A binder for this site on a bacterial Fis family transcriptional regulator had to suit two kinds of surface: a helix mixing greasy and charged side chains, and a strand edge offering backbone hydrogen bonds. The structures below were predictions, and every binding outcome was inferred from them, not measured.

The target sequence was: MKSSNPQIGSAFDDYLEAEDLLTEANEIAIKRVIAWQLQQEITSKQMTKTSVAKAMGTSRAAVDRLLDPTNTSVTLNTLGKAASVLGKRIKIELVEG

The starting minibinder, 82 residues long, was: MSLAERARRLFRRIQRRLGPERRLRLIEAWVERGRLFLLLREGDRAHAFYLRPDGTLVFVSARYDDDDDNDISVVTQTIKLD

Here is the predicted structure of the unmutated complex.
Amino acid sequence: MKSSNPQIGSAFDDYLEAEDLLTEANEIAIKRVIAWQLQQEITSKQMTKTSVAKAMGTSRAAVDRLLDPTNTSVTLNTLGKAASVLGKRIKIELVEG
Amino acid sequence: MSLAERARRLFRRIQRRLGPERRLRLIEAWVERGRLFLLLREGDRAHAFYLRPDGTLVFVSARYDDDDDNDISVVTQTIKLD
């Protein structure tokens, strides 16, 4: 059963939900940019997804999924492991625009 | 309006805001949780963009770190489109 405090907490609850959605949107953007950059690294190093999978100790299908632009469930930890296999570290920074 | 049309409209707004000297190419557009995202290429850099409800453009950029080619830096910035 869902519980709510309808009158006093409504505007505050809306604020928290909006912040959660914005945080999620940032994560989606960050994950996609990292995945795209890693694909470019694989190409530039003339590697195959199969060889990346071997180095990661996983399947080629798992590498396909982590690089798939439609896959939103990939974790930053998994992307970081792929980057490490490619000799890269991922740094996330915020810069005032 | 189709996804392609929405993507082209947002891409033109971004290009206009950033200026013609920025040589941007649209790679992908997709919708996630009701929000339009664009992935753009600029040389060896990638940018992902989405628009906040208040009209603020958020963009996430990846590039190689100037100080260490072994690091990929991911930078998040905000700018106002209007």

The binder laid its sheet against the helix and paired its fifth strand with the target's strand. Each mutant was made from, and compared with, the best design so far, called the parent sequence.

The first mutant combined R33A and Q77R, and computed binding held level. Binder Arg33, in a loop, had formed a salt bridge with target Glu24, which alanine only grazed, while Arg77 settled against target Val95. Either the bridge mattered little or the changes offset each other, and neither was kept.

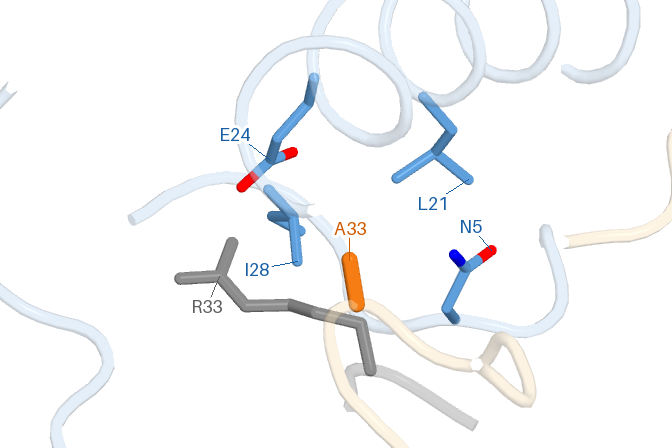
R33A near target Glu24 and Ile28, with the old side chain gray, the new one orange and target residues blue. Dashes in these pictures mark polar contacts in a single prediction; the description keeps to bonds found in a majority of the models.

D68G with V75Y left the modelled interface about as good as before. Glycine gave up a loop salt bridge to target Arg89, and tyrosine, on the fifth strand, traded contact with target Val95 for a brush with Glu93. Those contacts seemed dispensable, and the parent sequence stayed.

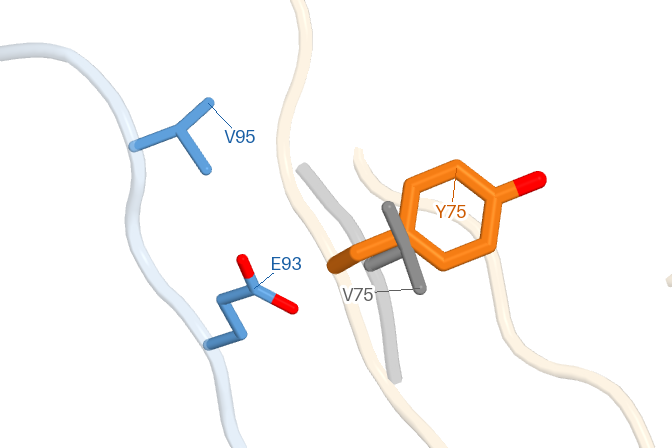
V75Y beside target Glu93 and Val95.

With I72Y, computed binding went down sharply. Binder Ile72 had rested against target Gln37 and Lys88 while its backbone bonded to Arg89 and Lys91. The mutant could not be placed reliably, suggesting that a phenol ring was too bulky where the target's helix and strand met.

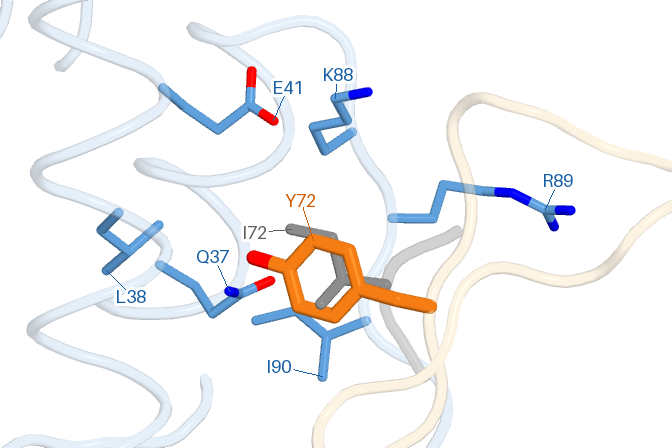
I72Y among target Gln37, Lys88, Arg89 and Ile90.

A48W and S61W together made the modelled interface deteriorate severely. In the binder's sheet, Ala48 had sat against target Ala29, and Ser61 had skimmed target Val33. No trustworthy complex emerged; either indole ring might have held the sheet off the helix.

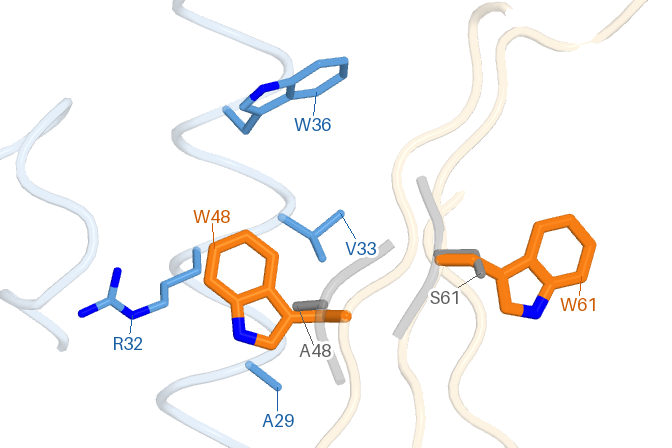
A48W and S61W with target Ala29, Arg32, Val33 and Trp36.

V75T and T76I came next, and computed binding went up. On the fifth strand, Thr75 touched target Glu93 as well as Val95. Ile76 kept threonine's backbone bonds to those residues and its contact with target Leu94, and also reached target Ile30. Hydrocarbon plausibly suited this greasy spot better than a hydroxyl, though neither replacement was tested alone. This mutant became the parent sequence.

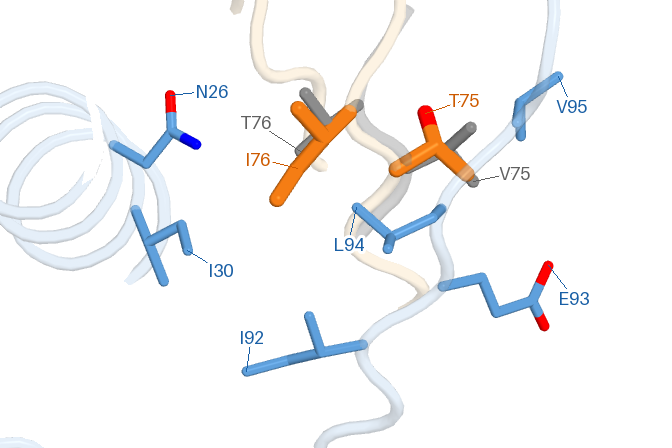
T76I and V75T near target Ile30, Glu93, Leu94 and Val95.

For H47L with D68Y, the modelled interface deteriorated. Binder position 47 scarcely met target Val33 before or after. Tyr68 lost the salt bridge to target Arg89, and binder Asp71 lost its own to Lys91. Since the earlier glycine mutant had tolerated losing the Arg89 bridge, that loss alone seemed an unlikely cause.

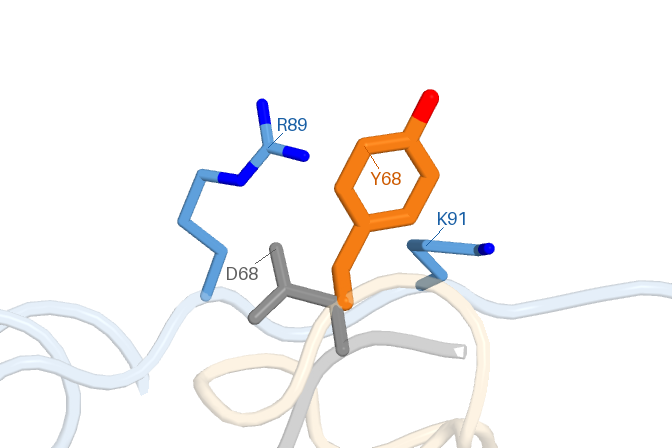
D68Y beside target Arg89 and Lys91.

The single replacement S73R improved the modelled interface. Serine, on the binder's fifth strand, had hardly reached the target, whereas arginine formed a salt bridge with target Glu93. That attraction apparently outweighed the nearby positive charge of target Lys91, and Arg73 was carried forward.

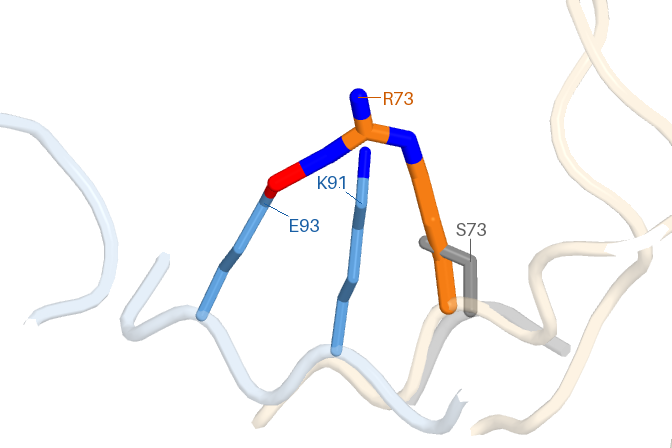
S73R with target Lys91 and Glu93.

Q77R, tried alone, made no real difference to computed binding. Glutamine and arginine both leaned on target Val95, so the added charge had no evident partner. It was not retained here.

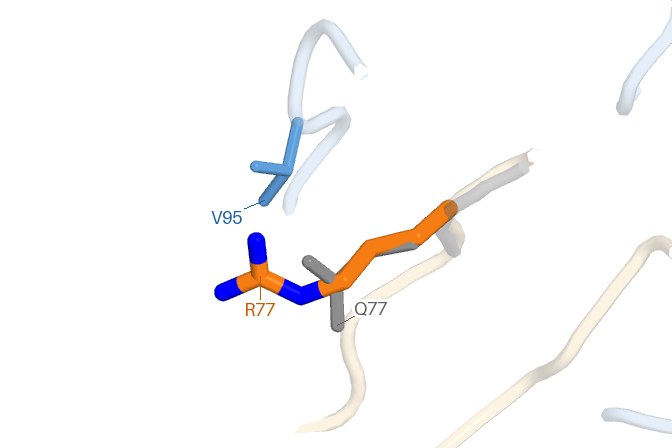
Q77R next to target Val95.

V60Y sent computed binding steeply down. Valine, on the binder's fourth strand, had fitted against target Ala29 and Ile30. Tyrosine kept those contacts and hydrogen-bonded to target Asn26, but binder Tyr50 lost its bond to that residue. The larger ring probably crowded a snug spot, despite making new contacts.

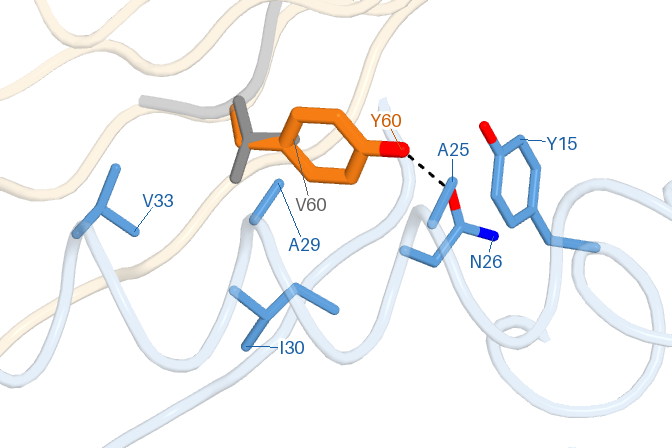
V60Y against target Asn26, Ala29 and Ile30.

A mutant carrying R33G, L39A and V74L showed a large deterioration in the modelled interface. Gly33 let go of target Glu24, and Ala39, on the second strand, no longer reached target Arg32 or Trp36. Leu74 preserved the strand pairing but exchanged contact with target Ile30 for Ile90. Lost packing was a plausible cause, though no single replacement could be blamed.

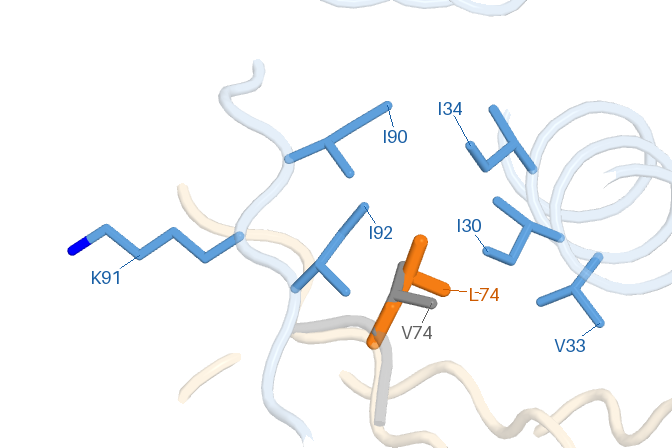
V74L among target Ile30, Ile34, Ile90 and Ile92.

After F37N and D44E, computed binding went down a long way. Phe37, on the binder's second strand, had covered target Ala25 and Ile28, and asparagine made no lasting contact. Loop position 44 kept its backbone hydrogen bond with target Gln37, so uncovering the nonpolar patch was the likelier explanation.

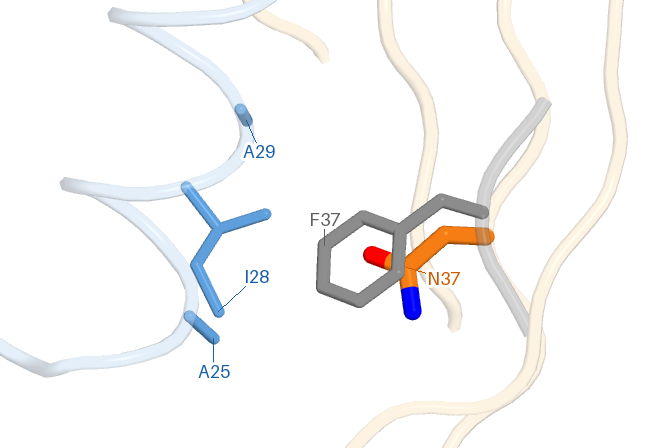
F37N facing target Ala25, Ile28 and Ala29.

R23E left computed binding essentially unchanged. Neither residue at this binder loop position engaged the target, which presumably explained why reversing the charge mattered so little. The parent sequence stood.

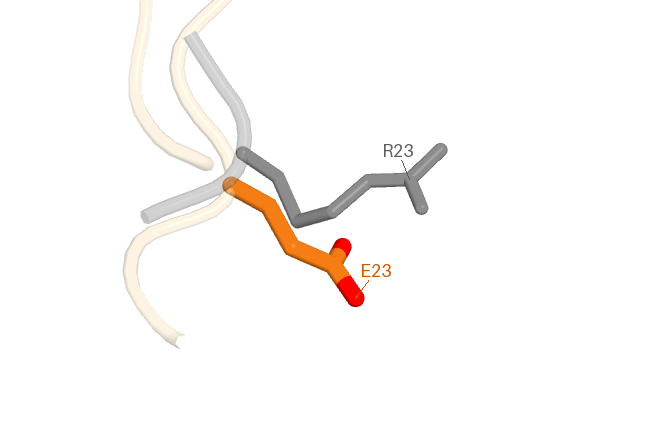
R23E, with no target residue near enough to draw.

With Y64I, the modelled interface neither improved nor deteriorated appreciably. Tyrosine, on the binder's fourth strand, had hydrogen-bonded to target Glu41; isoleucine simply lay against Glu41 and Gln37. Packing seemed an adequate substitute, but the mutant was not adopted.

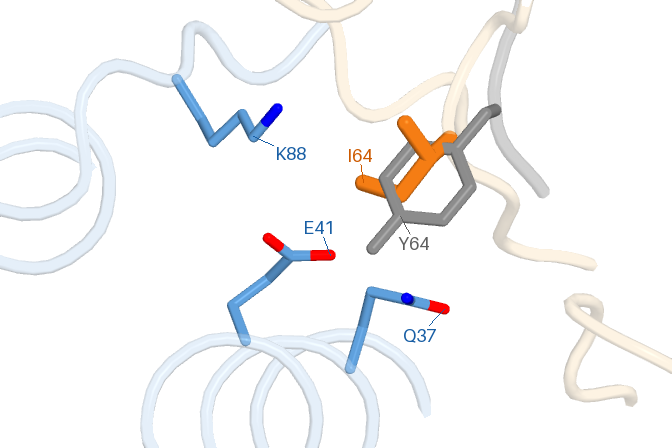
Y64I near target Gln37, Glu41 and Lys88.

Computed binding responded to D71V by going up. Aspartate, on the binder's fifth strand, had formed salt bridges with target Arg89 and Lys91, while valine kept only the packing against Lys91. The contacts did not explain the gain, although valine's preference for strands may have steadied the pairing. Val71 joined the parent sequence.

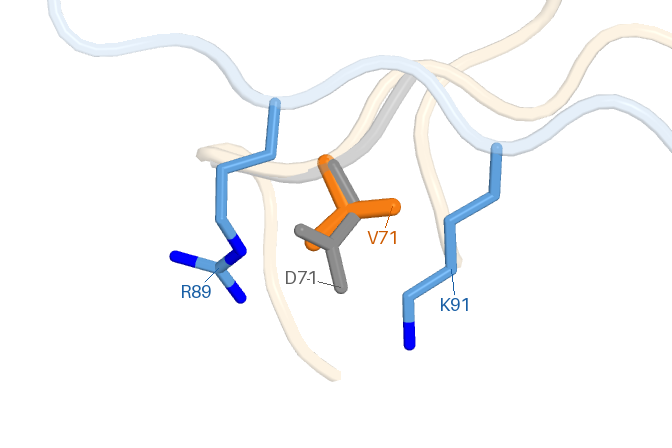
D71V beside target Arg89 and Lys91.

F59Q, Y64I and Q77R were introduced together, and the modelled interface improved. Binder position 59 stayed clear of the target, and Ile64 touched target Glu41 without tyrosine's hydrogen bond. Arg77, still against target Val95, now bonded to the backbone of Glu96, and binder Ile76 reached target Leu21. Y64I and Q77R had each been neutral in an earlier parent sequence, so the source of the gain was uncertain. All three were kept.

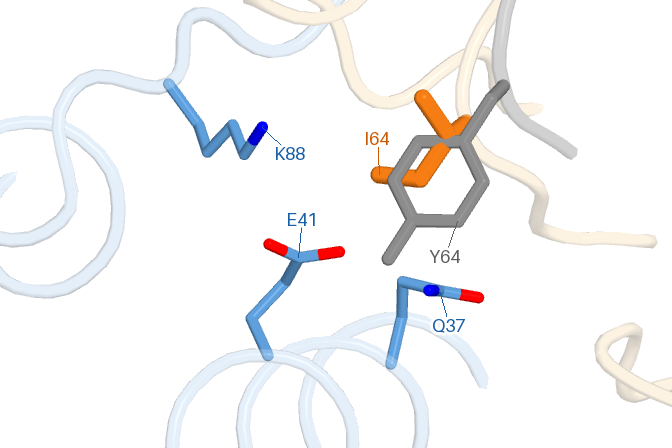
Y64I with target Gln37, Glu41 and Lys88.

Pairing A48F with V74W drove computed binding far down. Binder Ala48 had faced target Ala29, and Val74 had nestled among target Ile30, Ile34 and Ile92. The prediction gave no dependable arrangement. Both positions probably lacked room, as every mutant enlarging either fared badly, though always alongside other replacements.

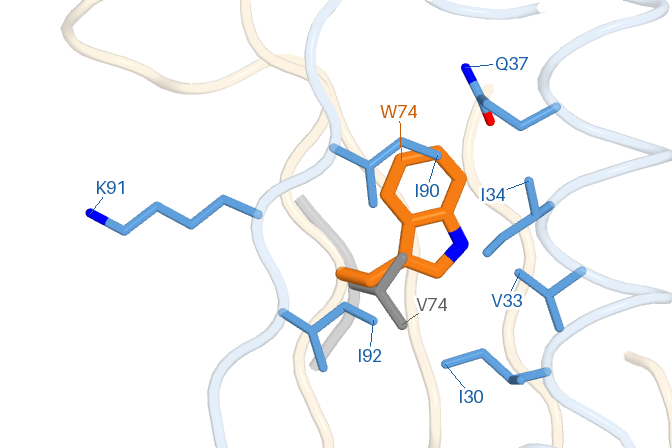
V74W among target Ile30, Val33, Ile34 and Ile92.

L39M kept computed binding roughly steady. Leucine had touched target Arg32, and the flexible methionine also reached Val33 and Trp36. Elsewhere, binder Ile76 and Arg77 lost their contacts with target Leu21 and Glu96, perhaps cancelling any benefit. Leucine stayed.

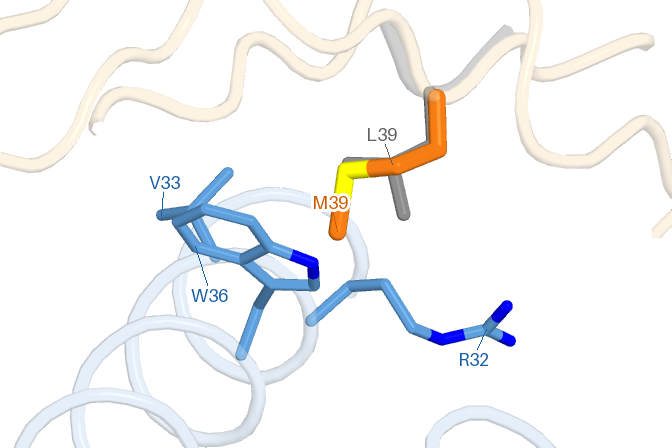
L39M against target Arg32, Val33 and Trp36.

Under Y50H, the modelled interface was much the same. Histidine, on the binder's third strand, preserved tyrosine's contact with target Ala25 and hydrogen bond to Asn26, so either polar ring appeared adequate. Tyrosine was retained.

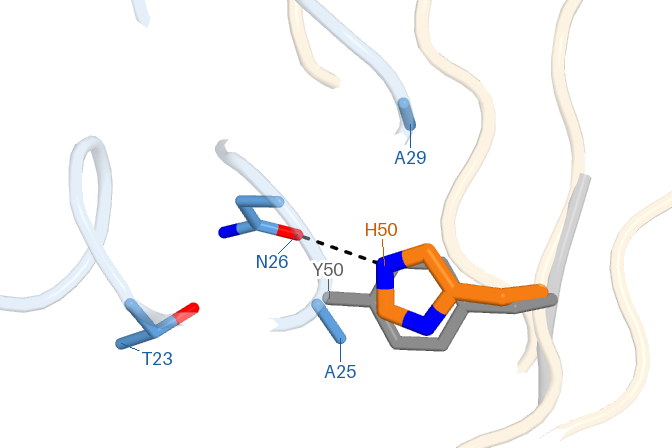
Y50H near target Ala25 and Asn26.

The best design therefore carried F59Q, Y64I, D71V, S73R, V75T, T76I and Q77R. Its computed binding was far above that of the start, and its interface was predicted with confidence.

Its sequence was: MSLAERARRLFRRIQRRLGPERRLRLIEAWVERGRLFLLLREGDRAHAFYLRPDGTLVQVSARIDDDDDNVIRVTIRTIKLD

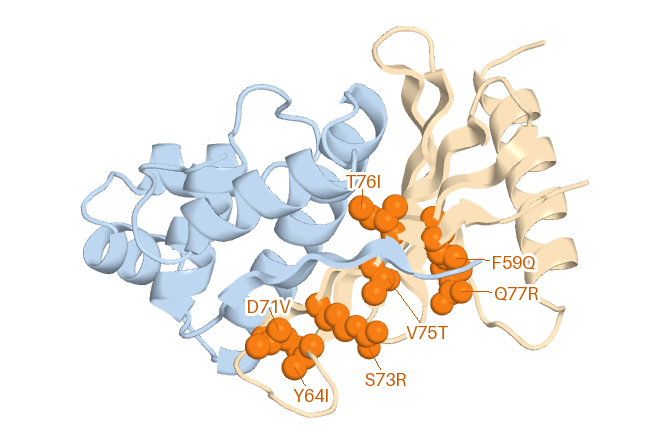
The final complex, with the target pale blue, the binder pale orange and side chains differing from the start as orange spheres.

The predictions favored a binder whose backbone at positions 70, 72, 74 and 76 paired with the target strand from Arg89 to Val95. Along that edge they favored branched nonpolar side chains: valine at 71, isoleucine at 72, valine at 74 among the target's isoleucines, and probably isoleucine at 76. Arginine at 73 complemented target Glu93.

Against the helix, the predictions favored compact residues at binder positions 48 and 60, phenylalanine at 37 over target Ala25 and Ile28, leucine or methionine at 39, and a hydrogen-bonding ring at 50 for target Asn26. The changes to avoid were bulky aromatics at 60 and 72, probably also at 48 and 74, and stripping away the nonpolar cover at 37 or perhaps 39. Close fit appeared to matter more to predicted binding than the starting design's peripheral salt bridges.